The target was a SHOCT-like domain-containing protein, possibly a single domain of a longer chain, and the binder was an antibody Fv.

Target sequence: MKIIEVKDGSPIKGETEPMTEEQLQREYDFYIAESIIRMLQKEGKITEDERQKISALNRQKFSPKLAEIMS

Starting Fv: VH: QVQLVQSGAEVKKPGASVKVSCKASGYTFSLYPINWVRQATGQGLEWMGGMNLALDKVGYAQKFQGRVTMTTNTAISTAYMELSSLRSEDTAVYYCVRLSFEEGGPTIVPWFDPWGQGTLVTVSS VL: QSVLTQPPSASGTPGQRVTISCSGSSSKIGNFFISWYQQLPGTAPKLLIYSNNKRPSGVPDRFSGSKSGTSASLAIGGLQSEDEADYYCAAIELIGLLILVFGGGTRLTVL

Predicted starting complex, target first:
């Protein structure tokens, strides 16, 4: 279990690069899609190899900017 | 249908620990993250932390880092929040709340609902 | 203090329309989905608005939300005595997790 400390003044800051509402929606879509395929793999419904292939398609589809922070 | 039921009220002395439980029903527990929020009497809502089991991640608010531990027992669909080194200012109602989202659409819209009923923790000497 | 700023109080008379504001530091509120919660005394918060302007099933349409620039607003039309409660805006922020960041709350009095 990876522990994340959450400070006041989020690492997502508008002053460095504000997101459009479209980009923000893609970030949330990617986050949830990755959560779903990770859960499916843990339940044995897909293999780790299949999960990695789907994850690559998710990155291509949603073009997330925050993916490195979530990994 | 979707429901979060919390453990009962607790009375603790300063320096003790408390562990509040949150039993979930009506959904796939590991898919929908549980967060914890507290509210001191007459005060506002304060996010404490949250867990995403699918991603193996837990986040704690900086204010509670080092004193709070959030865990689960997935076999019984139950989340736990443990707060140690209690002080009188930790007297509050503690809530669990589920992160929810729309399934099956081209876009995902998140919200926090439902909430547990709350657990009063009183810290007094 | 709170990342999201709300007026500490608001008031109105039955039948009127009241708005409650929620503002963040400069561009933050524009980057997040905004929710609104109603809290009656002694009860858990109840979700009124999510995704800036969407109502969950069972919430009357006299409650509406909006977001523009650096602020969000909750509007309550046709004010009723039962609307006397505390109201919180909250942002859903993505920082490795989806988390909930609350405003300081607004106590609404129905006169």
């Amino acid at each position: 279990m990876k522990i994340i400390e959450v400070k006041d003044g989020s690492p997502i800051k508008g002053e460095t690069e504000p997101m459009t509402e479209e980009q923000l929606q893609r970030e949330y879509d990617f986050y949830i899609a990755e959560s779903i395929i990770r859960m499916l793999q843990k339940e044995g419904k897909i293999t780790e190899d299949e999960r990695q292939k789907i994850s690559a398609l998710n990155r291509q589809k949603f073009s997330p900017k925050l993916a490195e922070i979530m990994s | 249908q979707v429901q979060l039921v919390q453990s009962g009220a607790e009375v603790k002395k300063p320096g003790a620990s408390v562990k509040v439980s949150c039993k979930a029903s009506g959904y796939t527990f590991s898919l929908y993250p549980i967060n914890w929020v507290r509210q001191a009497t007459g005060q506002g809502l304060e996010w404490m932390g949250g867990m995403n089991l699918a991603l193996d991640k837990v986040g704690y608010a900086q204010k509670f880092q080092g004193r709070v531990t959030m865990t689960t027992n997935t076999a019984i669909s139950t989340a736990y929040m443990e707060l140690s080194s209690l002080r009188s200012e930790d007297t509050a109602v503690y809530y669990c709340v589920r992160l929810s989202f729309e399934e099956g659409g081209p876009t995902i819209v998140p919200w926090f609902d439902p909430w547990g009923q709350g657990t009063l923790v009183t810290v007094s000497s | 203090q709170s990342v999201l700023t709300q007026p500490p109080s608001a008031s109105g008379t039955p039948g009127q329309r009241v708005t409650i504001s929620c503002s963040g530091s400069s561009s933050k509120i524009g980057n997040f989905f905004i929710s609104w919660y109603q809290q009656l005394p002694g009860t858990a918060p109840k979700l009124l608005i999510y995704s800036n302007n969407k109502r969950p099933s069972g919430v009357p349409d006299r409650f509406s939300g909006s977001k523009s620039g650096t602020s969000a607003s909750l509007a309550i039309g046709g004010l009723q005595s039962e609307d006397e409660a505390d109201y919180y805006c909250a942002a859903i922020e993505l920082i490795g997790l989806l988390i909930l960041v609350f405003g300081g709350g607004t106590r609404l009095t129905v006169l």

The site comprised an N-terminal strand (K2 to V6), the loop after it, a helical stretch from E21 to E43, and residues near the C-terminus. Every structure and binding outcome here was a prediction from modeled complexes, and nothing was measured. Binder residues carry H: or L: for the heavy or light chain, numbered sequentially along each, while target residues have no prefix. Each trial mutated the incumbent, the best design so far, and was compared with it.

In trial 1, H:D56F in CDR-H2 lowered predicted affinity. An aromatic ring replaced a carboxylate, but neither this variant nor the starting Fv could be placed reliably on the target, so contacts offered no explanation.

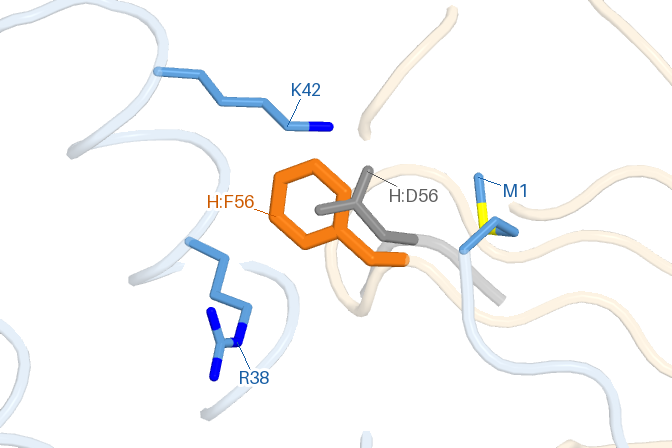
H:D56F near target M1, R38 and K42, with the old side chain gray, the new one orange and target residues blue. Each close-up shows one of several predicted models, with close polar atoms joined by dashes; the text goes by what most predictions agree on, which may be fewer bonds.

Trial 2, L:L94E in CDR-L3, underperformed in silico. It put a negative charge at a hydrophobic position, and the binding mode remained uncertain.

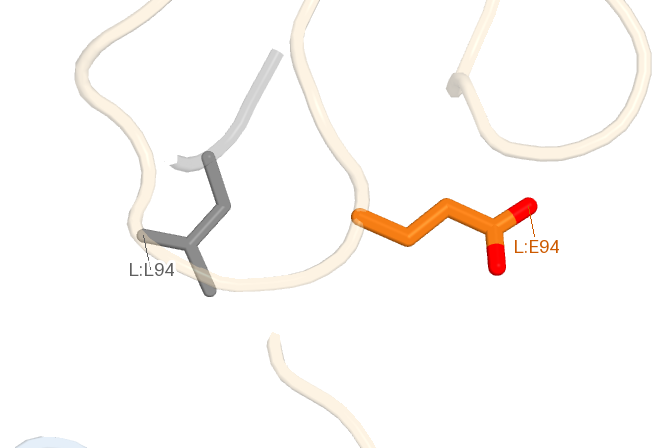
L:L94E, with the old binder overlaid on the new pose and no target residue close enough to draw.

Trial 3 paired L:F32V in CDR-L1 with L:I95L in CDR-L3, and predicted affinity was essentially unchanged. Both positions stayed hydrophobic, no dependable pose emerged, and the pair was not kept.

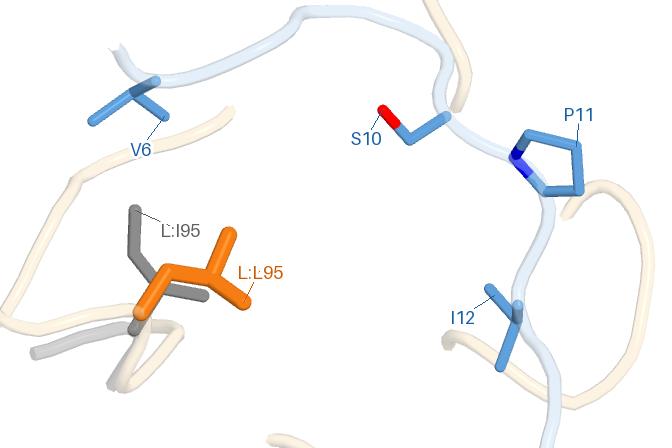
L:I95L with target V6, S10, P11 and I12.

With H:L55Y and L:L97R in trial 4, predicted affinity fell. Leucines in CDR-H2 and CDR-L3 became larger and more polar, but without a settled pose neither mutation could be singled out.

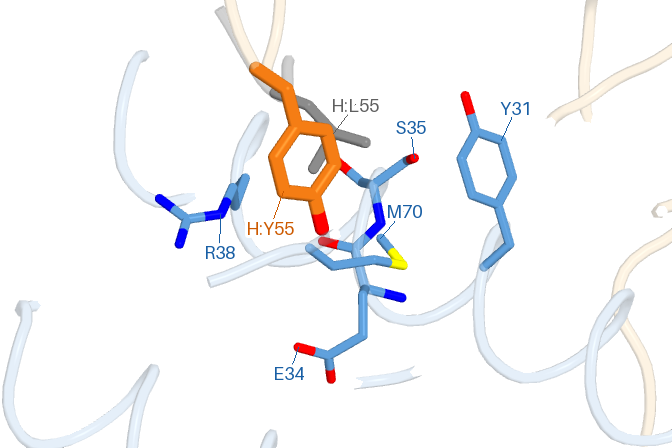
H:L55Y with target Y31, E34, S35, R38 and M70.

Trial 5, H:N52T, underperformed in silico. A short, branched alcohol replaced an amide in CDR-H2, and the complex was too uncertain to show why that mattered.

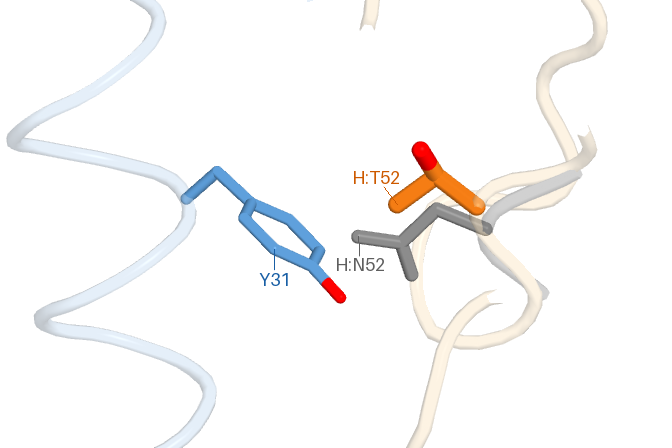
H:N52T with target Y31, the old binder overlaid on the new pose.

Trial 6 combined H:L53R with L:L94S, and predicted affinity fell. Both mutations removed leucines, and no trustworthy contacts were available to separate their effects. The starting Fv remained the incumbent.

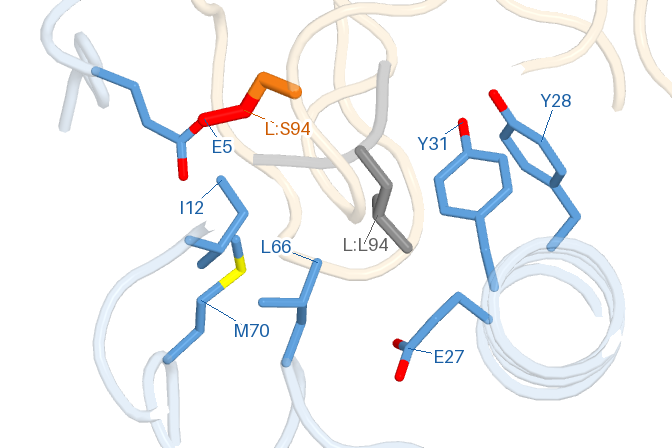
L:L94S with target E5, I12, E27, Y28, Y31, L66 and M70.

In trial 7, H:T107H in CDR-H3 raised predicted affinity and became the incumbent. The Fv now had a well-defined pose, in which the histidine lay against Q25 and D29 and hydrogen-bonded to D29. Imidazole reaches farther than threonine and can donate a hydrogen bond to a carboxylate, which plausibly helped anchor the loop on the helix.

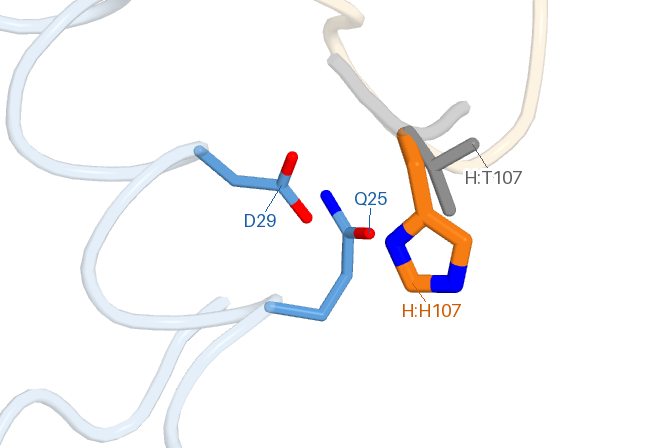
H:T107H with target Q25 and D29.

Trial 8 introduced H:A54M and H:I108F, and predicted affinity rose sharply. In CDR-H2, H:A54 had touched S35 and M39, with a backbone hydrogen bond to K42. Methionine lost that bond but also reached I36. In CDR-H3, H:I108 had contacted D29, I32 and A33, whereas phenylalanine met Y28, Y31 and I32 and added a backbone hydrogen bond to Q25 alongside the existing one to D29. Elsewhere, H:L55 gained S35, while H:S30 lost M39 and L:L97 lost I4. Better coverage of the hydrophobic helix face was a reasonable explanation, though the trial did not apportion credit. Both mutations were carried forward.

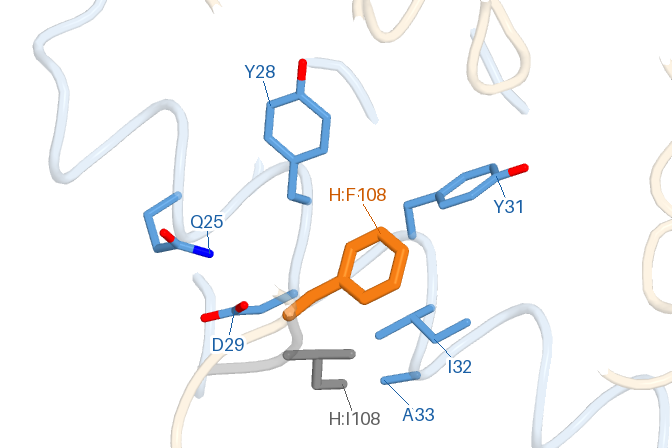
H:I108F with target Q25, Y28, D29, Y31, I32 and A33.

Trial 9, H:N52V with H:K57Y in CDR-H2, underperformed in silico by a wide margin. H:N52 had hydrogen-bonded to Y31 and S35, while valine made no lasting contact. Tyrosine kept the lysine's packing against K2 and I4 but lost its hydrogen bond to the M70 backbone. The H:L53 backbone bond to K42 and the L:L98 contact with Y28 also disappeared, although L:I95 gained I69. Losing polar anchors probably drove the decline, and a role for the asparagine fitted trial 5.

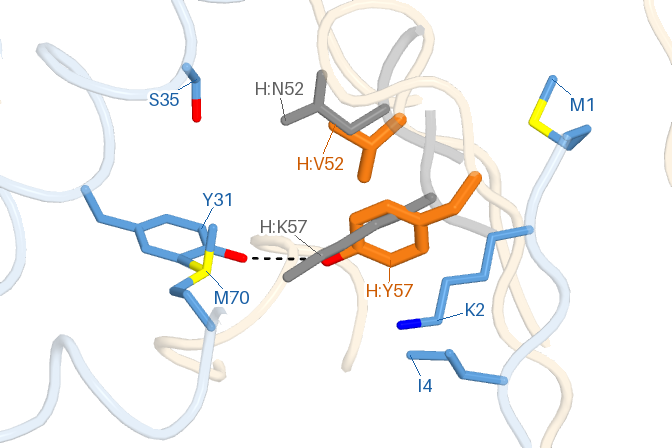
H:K57Y and H:N52V with target M1, K2, I4, Y31, S35 and M70.

Predicted affinity fell with H:L55F in trial 10. Leucine had rested against Y31, S35 and R38, and phenylalanine added E34 and M70. Meanwhile H:F108 traded Y28 for I36, and L:I99 lost V6. The ring may have been too bulky to sit there without shifting other loops, so touching more of the target was no guarantee of improvement.

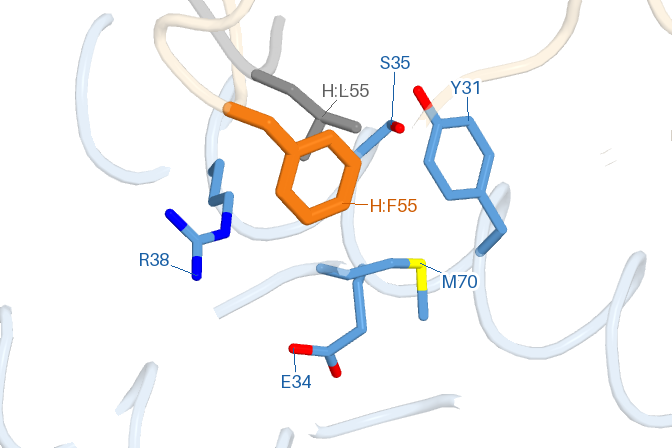
H:L55F with target Y31, E34, S35, R38 and M70.

Trial 11, H:K57Q with H:F101W, outperformed the incumbent in silico and replaced it. Glutamine gave up the lysine's K2 contact and M70 backbone bond, kept I4, and both touched and hydrogen-bonded to Y31. In CDR-H3, tryptophan contacted I32 just as phenylalanine had. H:M54 regained the backbone bond to K42, and H:F108 exchanged Y28 for A33 and I36. A neutral amide may have suited the Y31 hydroxyl while removing a positive charge near K2, but the larger ring on I32 could also have contributed.

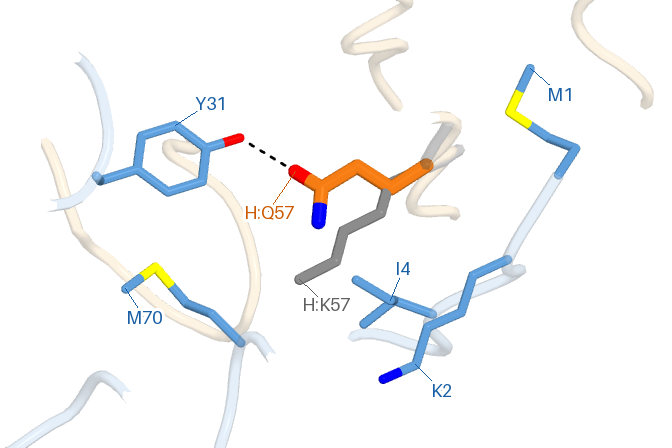
H:K57Q with target M1, K2, I4, Y31 and M70.

In trial 12, H:F108V left predicted affinity about level and was not adopted. Valine preserved the backbone bonds to Q25 and D29 and the packing against D29 and I32, losing A33 and I36 but gaining Y28. H:D56 picked up K42, while L:I95 lost P11 and L:I99 lost V6. At this stage, backbone bonding and a hydrophobic side chain on I32 seemed to matter more than an aromatic ring.

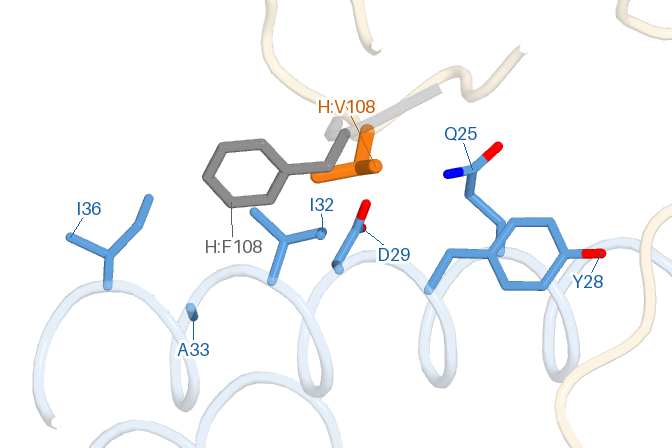
H:F108V with target Q25, Y28, D29, I32, A33 and I36.

Trial 13 brought together H:M54A, L:G30K and L:I95M, and predicted affinity rose. The restored alanine kept S35, M39 and the K42 backbone bond, while H:L31 picked up the I36 contact it gave up. In CDR-L1, glycine had only grazed M19 and E21, and lysine found no persistent partner. L:M95 retained V6 but lost P11. H:L55 exchanged R38 for E34, L:L97 gained Y31, and H:D56 lost M1. These shifts did not clearly explain the gain, though they suggested that methionine at H:54 was dispensable. All three mutations entered the incumbent.

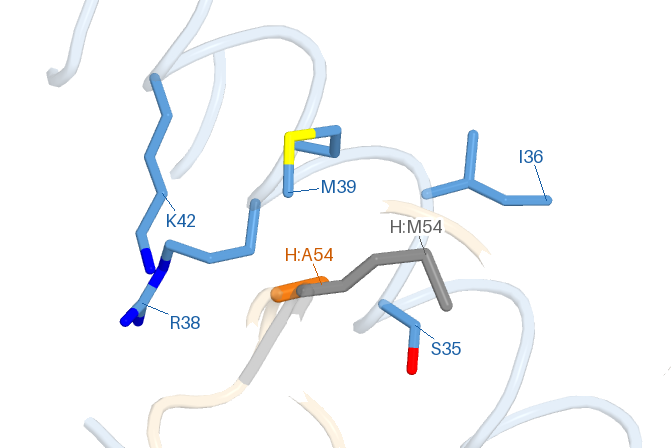
H:M54A with target S35, I36, R38, M39 and K42.

Trial 14 tested H:E103L, H:H107S and L:F32L, with no appreciable change in predicted affinity. Neither residue at H:103 engaged the target steadily. Serine kept Q25 but lost the histidine's packing and hydrogen bond with D29, while L:L32 reached E21 and Q25 as well as L24. Elsewhere, H:W101 gained S35, L:L94 gained Y28 and H:P110 moved from Y28 to I32, but H:L31 lost I36 and L:F33 lost E21. Gains may have offset losses, and the histidine appeared replaceable in this combination. The incumbent stood.

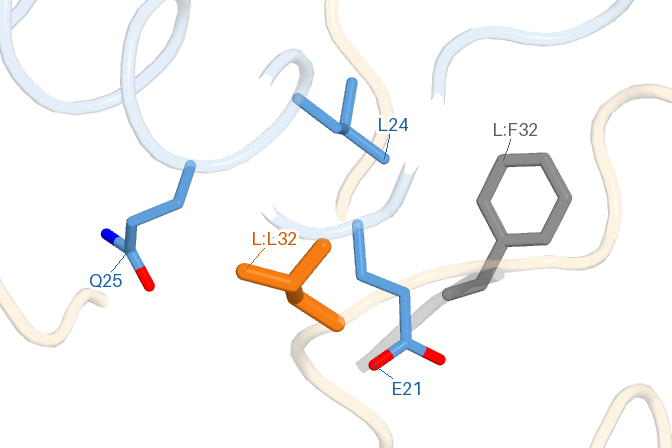
L:F32L with target E21, L24 and Q25, the old binder overlaid on the new pose.

L:L94Q, in trial 15, outperformed in silico and became the incumbent. Leucine had contacted E27, Y31 and L66, and glutamine kept E27 and L66. H:Q57 gained a hydrogen bond to the M70 backbone while losing I4, and L:M95 reached P11. A neutral polar side chain may have suited the acidic E27 better than leucine did. That fitted the decline with glutamate in trial 2, although the pose there had been uncertain.

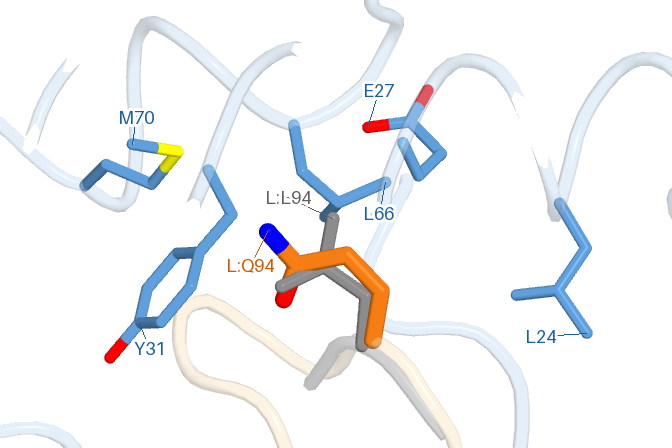
L:L94Q with target L24, E27, Y31, L66 and M70.

In trial 16, L:I99K in CDR-L3 lowered predicted affinity. Isoleucine had packed against V6, which lysine only brushed. H:Q57 lost its Y31 packing and M70 bond, and H:Y60 lost its backbone pairing with I4. Placing a charge beside this hydrophobic strand probably loosened the neighboring interface, and the mutation was dropped.

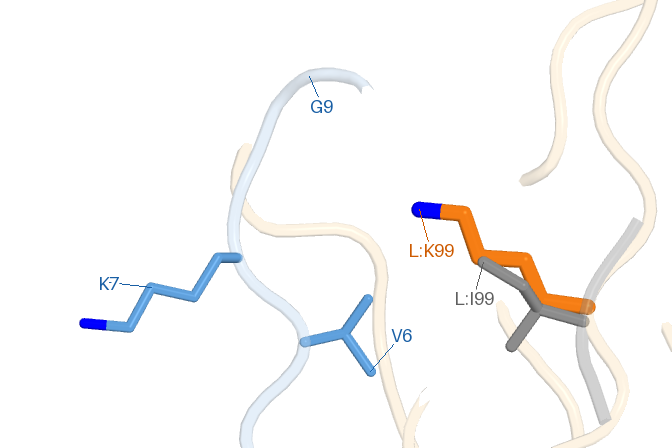
L:I99K with target V6, K7 and G9.

The best design overall came from trial 15. It carried H:K57Q, H:F101W, H:T107H, H:I108F, L:G30K, L:L94Q and L:I95M, had a confidently modeled interface, and far outperformed the starting Fv in silico.

Final Fv: VH: QVQLVQSGAEVKKPGASVKVSCKASGYTFSLYPINWVRQATGQGLEWMGGMNLALDQVGYAQKFQGRVTMTTNTAISTAYMELSSLRSEDTAVYYCVRLSWEEGGPHFVPWFDPWGQGTLVTVSS VL: QSVLTQPPSASGTPGQRVTISCSGSSSKIKNFFISWYQQLPGTAPKLLIYSNNKRPSGVPDRFSGSKSGTSASLAIGGLQSEDEADYYCAAIEQMGLLILVFGGGTRLTVL

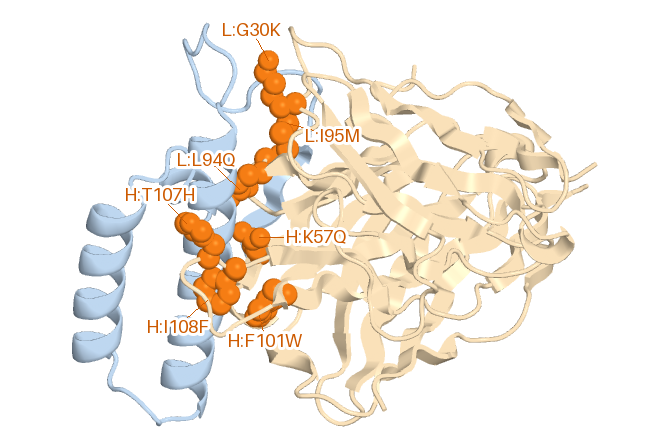
The whole final complex, with the target pale blue, the binder pale orange and side chains differing from the start as orange spheres.

Taken together, the predictions favored a binder that gripped both strand and helix. Along the strand, the backbones of H:D56, H:V58, H:Y60 and H:Q62 paired with K2, I4 and V6, while H:W47, L:M95 and L:I99 gave V6 hydrophobic cover. Along the helix, nonpolar side chains were favored: H:W101 and H:F108 on I32, H:L31 on I36 and M39, and L:F32, L:F33, L:I92 and L:L98 across L24, Y28 and Y31. Valine served about as well at H:108, and alanine sufficed at H:54.

The favored polar groups had specific partners: asparagine at H:52 for Y31 and S35, glutamine at H:57 for Y31 and the M70 backbone, aspartate at H:56 in a salt bridge with K42, and neutral glutamine at L:94 beside E27. Histidine at H:107 bonded to D29 and accompanied the first well-defined pose, though it later appeared replaceable. The predictions argued against aromatic bulk at H:55, replacing H:N52 or H:D56 with the residues tried, a negative charge at L:94, and a lysine at L:99 facing V6.